Student: How does a binder cover exposed hydrophobic side chains while also satisfying the backbone groups and charged loops around them? That is the problem at this site on a DUF6916 family protein from Terasakiella pusilla.

The target sequence is: MSEKLLVLEDFQDKVQHPFVLELDEETQITFTLTDCISTTVQEFPDRKRDPFHLIFTAPKTLRIPQGTYPLTHDTLGQNLLFLVPVGEKDDTIIYQVIFS

The starting design, a 94-residue minibinder, is: HLSSPEKIEKKAKEKIYTGFSISFDEVEKEVKKALKKYPGLSDKEITKIVLKKLKKILEKKAKKYPKVASEQAMDNPLATYYIAIGRYIKRFRQ

Predicted starting complex, target first:
Amino acid sequence: MSEKLLVLEDFQDKVQHPFVLELDEETQITFTLTDCISTTVQEFPDRKRDPFHLIFTAPKTLRIPQGTYPLTHDTLGQNLLFLVPVGEKDDTIIYQVIFS
Amino acid sequence: HLSSPEKIEKKAKEKIYTGFSISFDEVEKEVKKALKKYPGLSDKEITKIVLKKLKKILEKKAKKYPKVASEQAMDNPLATYYIAIGRYIKRFRQ
Repeated sequence: MSEKLLVLEDFQDKVQHPFVLELDEETQITFTLTDCISTTVQEFPDRKRDPFHLIFTAPKTLRIPQGTYPLTHDTLGQNLLFLVPVGEKDDTIIYQVIFS
Repeated sequence: HLSSPEKIEKKAKEKIYTGFSISFDEVEKEVKKALKKYPGLSDKEITKIVLKKLKKILEKKAKKYPKVASEQAMDNPLATYYIAIGRYIKRFRQ
């Protein structure tokens, strides 16, 4: 399987879609993609794509620490995404993924 | 079945993919070290030094865990750390 370079356009039509992380046979976490945001990163070395970031939400009771996790989407497949918890809102945790 | 928050965090930390990260506390410490070692360098120069060191740390972590599958898995953390480094430099030089 060849590696793919993910771009903003891969996610734009997937806002409000579920992305699933399976921690084990009994435990899975569903992340909802809520936003895809173009960004400007002034001096990131060796930029490979136009920069953007994603916002995901997941239930507060299923909080995970920052890390690289395999999230699976129905049509985009499984991708390793570096999730960083950046806030909380109501009963959810907000995570950010930055692409550069 | 709902697991306690502590069980969820433990399961996530035991997965190979959470081991492929650097805590922001560690990033902050590396920024402090670089600023003390090179007090005359610009923010841009300090950022490059720290980012290069973090990349080496991630490469070592990747060897300790089963193979990280994609270039995306390496580039995502580095982009995030780049932003954090800038914030730490600004904080420490105020």

Tutor: It needs nonpolar surfaces that fit, and partners for the polar groups it takes away from water. All structures and outcomes here are computed predictions, untested by experiment.

Student: What happens in the first trial, Ser21Gln on the binder?

Tutor: It is a predicted gain and becomes the working design. In a binder loop, Ser21 rests against target Phe82, whereas Gln21 hydrogen-bonds to the backbone of target Gln66. The longer reach of the amide plausibly helps, although binder Ile22 loses its backbone hydrogen bond to that same residue and binder Phe24 leaves target Val84.

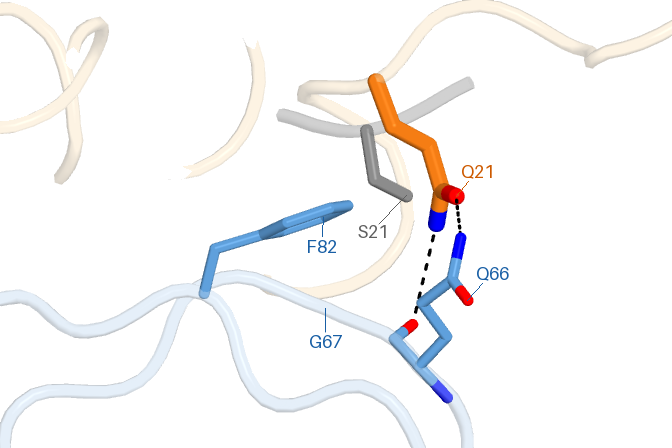
Ser21Gln, with the old side chain gray, the new one orange, and target Gln66, Gly67 and Phe82 blue. Here and below, any dashes link polar atoms that lie close in one sampled model; the text follows the consensus of the predictions, so the two can differ.

Student: What about reversing a charge in helix 1 with Lys11Glu?

Tutor: That comes out ahead in the prediction and is kept. Lys11 touches target Leu23 and forms a salt bridge with target Asp24, while Glu11 has no steady partner. Elsewhere, binder Val68 meets target Leu80 and binder Glu9 leaves target Pro65. These contacts do not readily explain the gain.

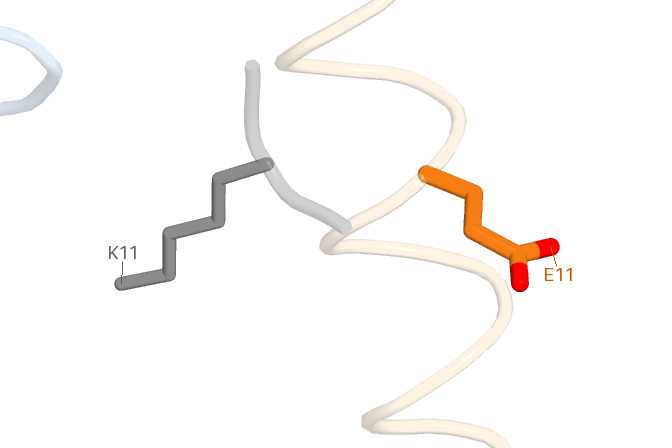
Lys11Glu, with no target residue near enough to be drawn.

Student: And Gln72His + Leu78Arg, both in helix 4?

Tutor: The pair is computed to be strongly unfavorable and is dropped. Gln72 lies against target Glu3 and hydrogen-bonds to the backbone of target Lys4, while Leu78 grazes target Phe44. The variant cannot be placed reliably. Losing that bond or bringing a charge near a nonpolar ring could each be responsible.

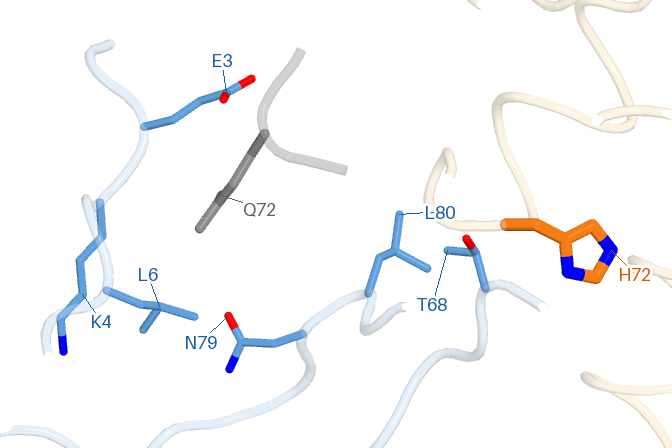
Gln72His, with target Glu3, Lys4, Leu6 and Leu80.

Student: How does Ile83Tyr fare?

Tutor: The predicted effect is positive, so it joins the working design. Both side chains reach from helix 4 to target Ile98. The partner is unchanged, but the broader ring may cover that surface better.

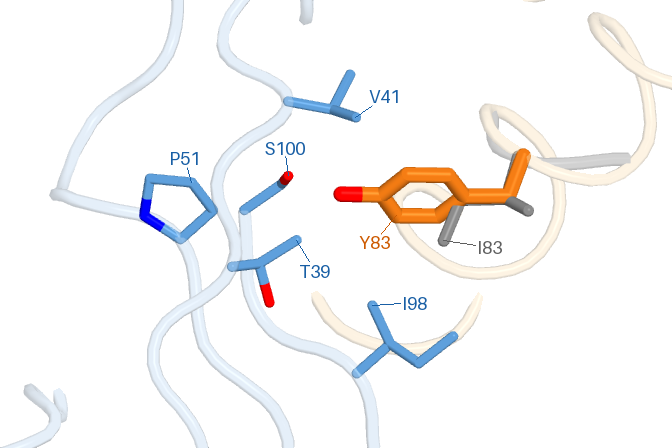
Ile83Tyr, with target Thr39, Val41, Pro51 and Ile98.

Student: What does Ser4Thr do?

Tutor: It brings a large predicted loss, and serine stays. Ser4, in helix 1, only brushes target Thr27 and Leu62, and Thr4 makes no lasting contact. Beta-branching can disfavor a helix, but the contacts leave the size of this loss unexplained.

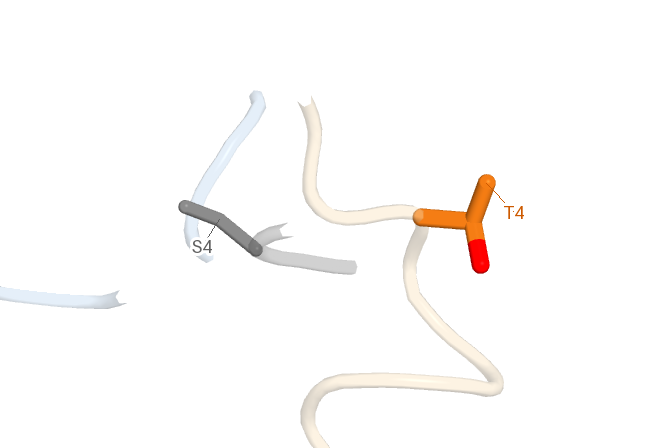
Ser4Thr, with no target residue within drawing range.

Student: What about Glu11Lys + Gln72Glu?

Tutor: They come out far behind in the prediction, and neither is kept. In the working design, Glu11 skims target Leu23 and Gln72 rests on target Glu3. The variant has no dependable placement, so its contacts cannot be read and the blame cannot be divided.

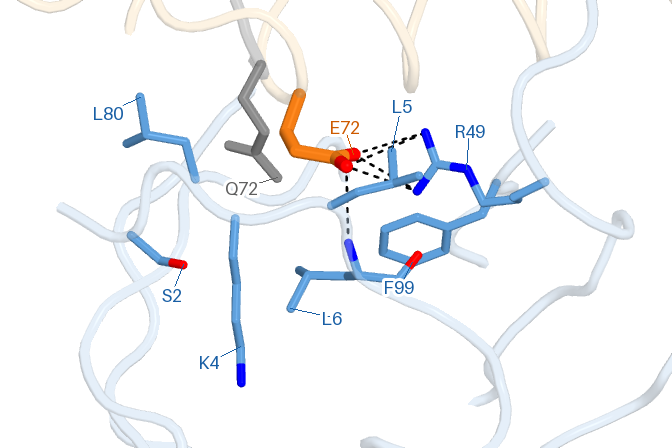
Gln72Glu, with target Lys4, Leu6, Arg49 and Phe99.

Student: And Gln72Glu alone?

Tutor: Its predicted effect is strongly negative, so it is set aside. Glu72 trades the contact with target Glu3 for a salt bridge to target Arg49 and packing against target Phe99, while binder Asn76 loses target Val97. With these neighbors, the new ion pair may not repay the rearrangement.

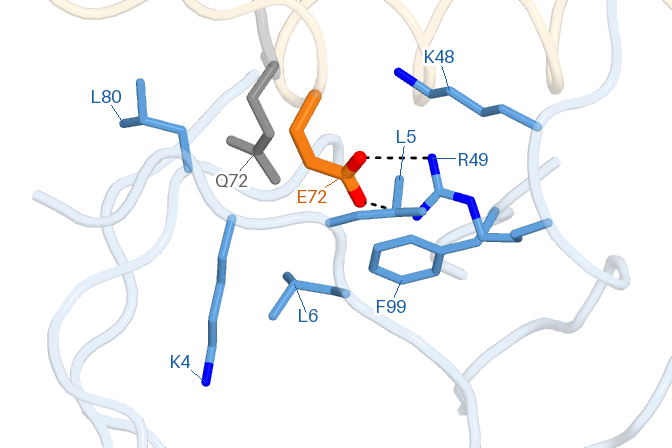
Gln72Glu, with target Lys48, Arg49, Leu80 and Phe99.

Student: What if Asp75Asn removes a charge from helix 4?

Tutor: That is a large predicted loss, and the working design is unchanged. Asp75 forms salt bridges with target Lys48 and Arg49, but Asn75 only grazes target Arg49, Ile98 and Ser100. Binder Leu51 also leaves target Pro45, and binder Glu11 nears the like-charged target Asp24, though binder Glu9 regains target Pro65. The likely cost is giving up salt bridges with no firm replacement.

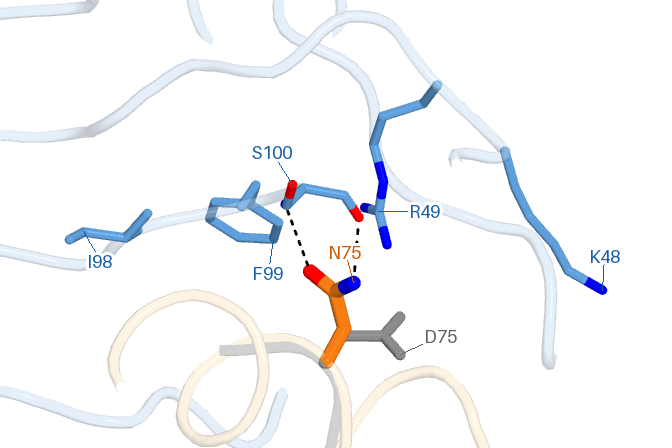
Asp75Asn, with target Lys48, Arg49, Ile98 and Ser100.

Student: How about Lys67Met, in the loop before helix 4?

Tutor: It is computed to be strongly unfavorable, so lysine remains. Lys67 lightly touches target Met1 and Leu80, and Met67 keeps only the latter. Such faint contacts do not account for the result.

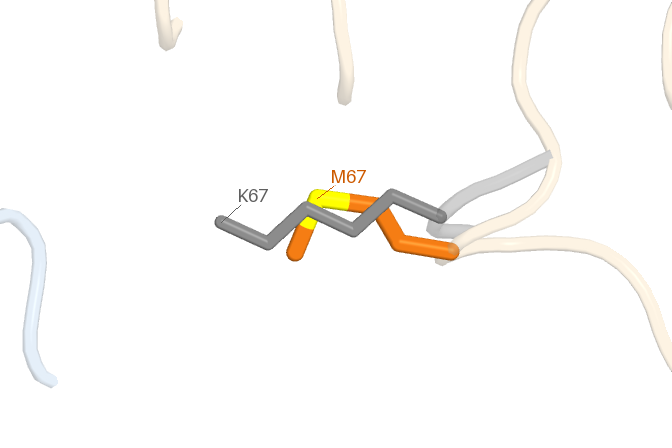
Lys67Met, with no target residue close enough to show.

Student: What comes of Tyr81His + Tyr83Phe?

Tutor: They fall far behind in the prediction and are discarded. In helix 4, Tyr81 brushes target Phe82 and Tyr83 covers target Ile98; the variant's position on the target is uncertain. One ring becomes smaller and more polar while the other loses its hydroxyl, and either might matter.

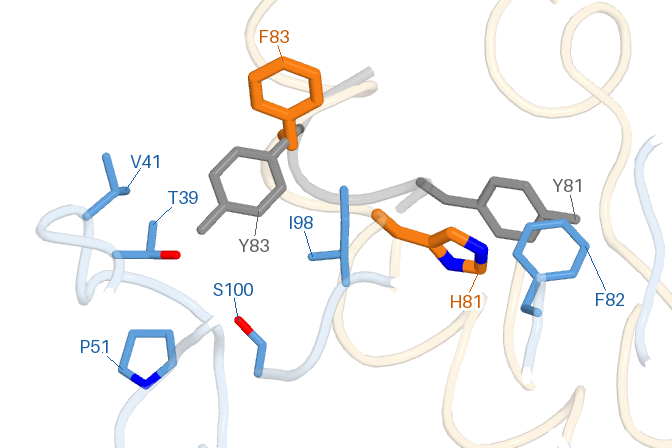
Tyr81His + Tyr83Phe, with target Val41, Phe82 and Ile98.

Student: And the loop mutations Lys67Trp + Ser70Glu?

Tutor: A large predicted loss rules them out. Both original residues skim target Leu80, with Lys67 also near target Met1 and Ser70 near target Glu3. No reliable complex emerges. Tryptophan's bulk or repulsion between the glutamates could contribute.

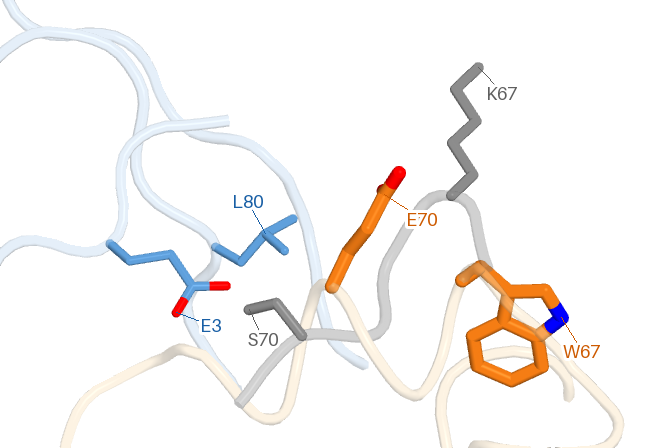
Lys67Trp + Ser70Glu, with target Glu3 and Leu80.

Student: What does the nonpolar swap Gln72Leu give?

Tutor: The predicted effect is strongly negative, and it is not kept. Gln72 sits against target Glu3, while the leucine variant has no trustworthy pose. With charged target residues nearby, this position may need a polar tip.

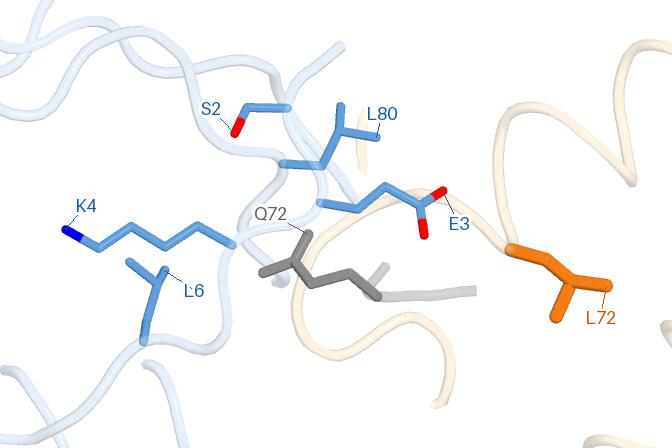
Gln72Leu, with target Glu3, Lys4, Leu6 and Leu80.

Student: What about Asp75Asn + Pro77Val?

Tutor: Together they are computed to be favorable, and both enter the working design. Asn75 gives up the salt bridges to target Lys48 and Arg49, but now packs against target Ser100 and hydrogen-bonds to its backbone. Val77 contacts target Phe82, as proline does. Binder Gln72 gains target Phe99 and binder Leu78 gains target Phe44, while binder Ala73 loses target Leu80 and binder Asn76 loses target Val97 and Phe99.

Asp75Asn alone is a predicted loss on the same background, so Pro77Val makes the difference here. Replacing proline restores a backbone NH and may let helix 4 settle differently, though valine is never tried alone.

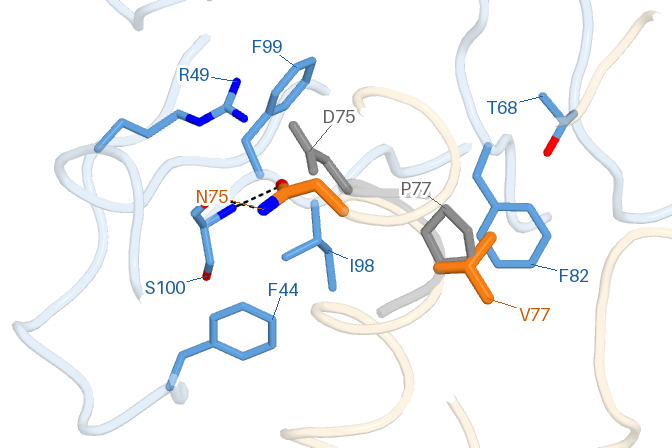
Asp75Asn + Pro77Val, with target Phe44, Arg49, Phe82 and Ser100.

Student: How does Gln72Glu + Asn76Gln do?

Tutor: It comes out ahead in the prediction, and both are carried forward. Position 72 exchanges its contacts with target Glu3, Leu6, Leu80 and Phe99 for a salt bridge to target Arg49. Asn76 hydrogen-bonds to the target backbone at Phe82 and Ile98. Gln76, one methylene longer, bonds at Leu80 and Phe82 and lies against target Leu81, Val97 and Phe99.

Gln76 may take over surface that position 72 vacates, which would make sense of the earlier loss with Gln72Glu alone. The background has changed too, however, so neither mutation gets sole credit.

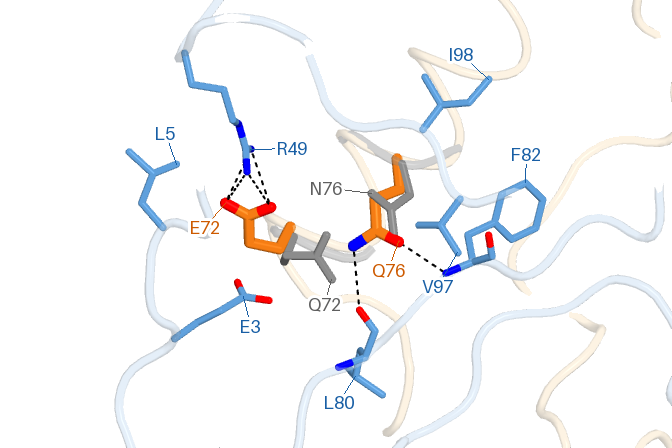
Gln72Glu + Asn76Gln, with target Arg49, Leu80, Phe82 and Val97.

Student: And Ile8Val + Thr80Asp?

Tutor: This pair is computed to be strongly unfavorable and is dropped. Ile8 in helix 1 meets target Leu62, and Thr80 in helix 4 meets target Phe82. The variant cannot be positioned with confidence. Shortening one side chain may leave a gap, and a carboxylate against a ring may be costly to bury.

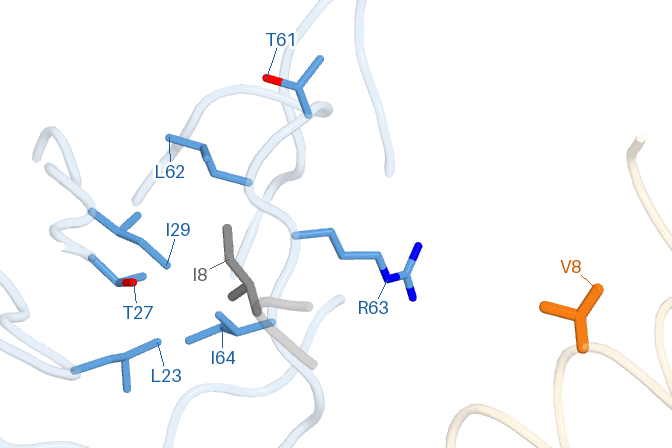
Ile8Val, with target Leu23, Ile29, Leu62 and Ile64.

Student: What happens with Thr18His?

Tutor: It lands far behind in the prediction, so threonine stays. Thr18 sits in a binder loop against target Pro65, and the histidine variant yields no dependable complex. The ring may fit poorly where the small side chain lies.

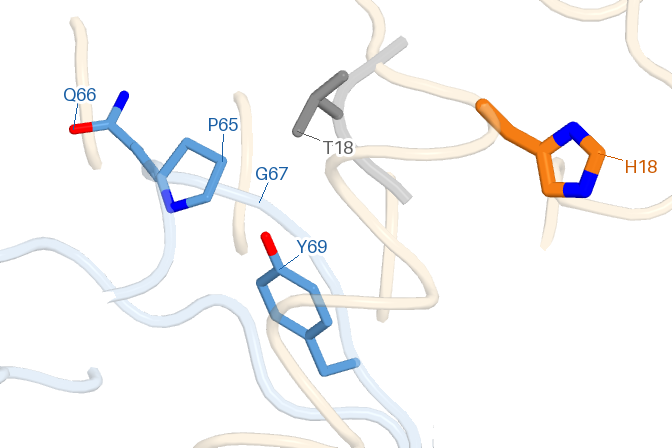
Thr18His, with target Pro65, Gln66, Gly67 and Tyr69.

Student: And Thr18Val + Ala79Val?

Tutor: That is a large predicted loss, and neither is adopted. Thr18 touches target Pro65 and Ala79, in helix 4, touches target Ile98; the variant's contacts are unresolved. Valine removes a hydroxyl at 18 and adds bulk at 79, and this trial cannot separate the two.

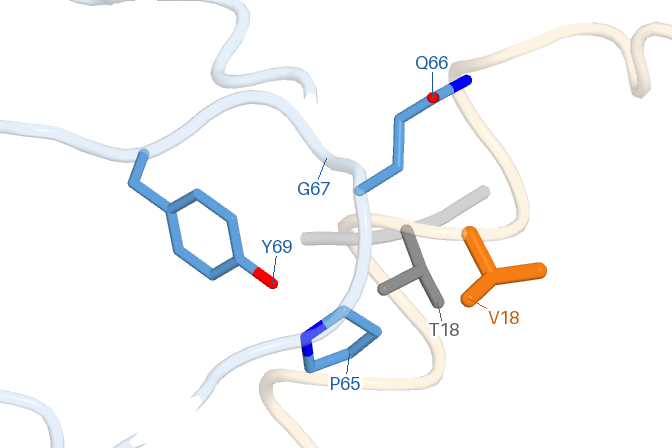
Thr18Val, with target Pro65, Gln66, Gly67 and Tyr69.

Student: Which design is best overall?

Tutor: The one carrying Lys11Glu + Ser21Gln + Gln72Glu + Asp75Asn + Asn76Gln + Pro77Val + Ile83Tyr. It comes out far ahead of the start in the prediction, with a confidently modelled interface.

Its sequence is: HLSSPEKIEKEAKEKIYTGFQISFDEVEKEVKKALKKYPGLSDKEITKIVLKKLKKILEKKAKKYPKVASEEAMNQVLATYYYAIGRYIKRFRQ

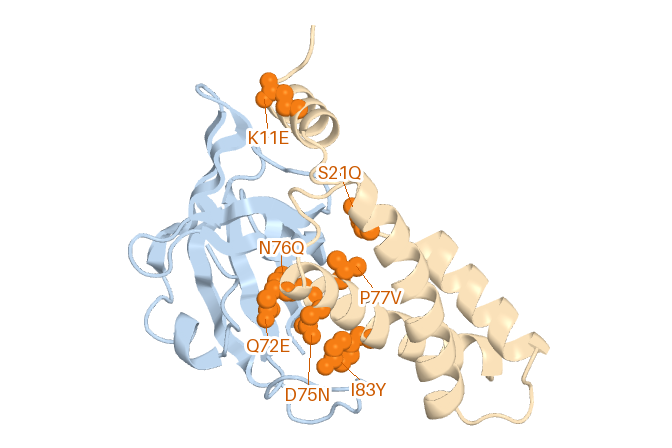
The final complex, with the target pale blue, the binder pale orange, and side chains that differ from the start as orange spheres.

Student: So what does this target want from a binder?

Tutor: The predictions favor a helix 4 that covers the nonpolar surface: compact Val77 and Thr80 on target Phe82, Ala79 and aromatic Tyr83 on target Ile98, and Leu78 and Tyr82 on target Phe44. Binder Ile8, Ala12, Tyr17 and Thr18 cover a second patch around target Leu62, Pro65 and Tyr69. Amides at binder positions 21, 75 and 76 reach the target backbone, while binder Glu71 and Glu72 pair with target Lys48 and Arg49, and binder Lys44 with target Glu43.

They disfavor leucine at binder position 72 and histidine at 18, and, less certainly because these come in pairs, charges at 78 or 80 and bulk at 79. Even marginal positions such as 4 and 67 are not free to change. Finally, they favor Asn75 and Glu72 only alongside other changes in helix 4, so neighboring positions there are best chosen together.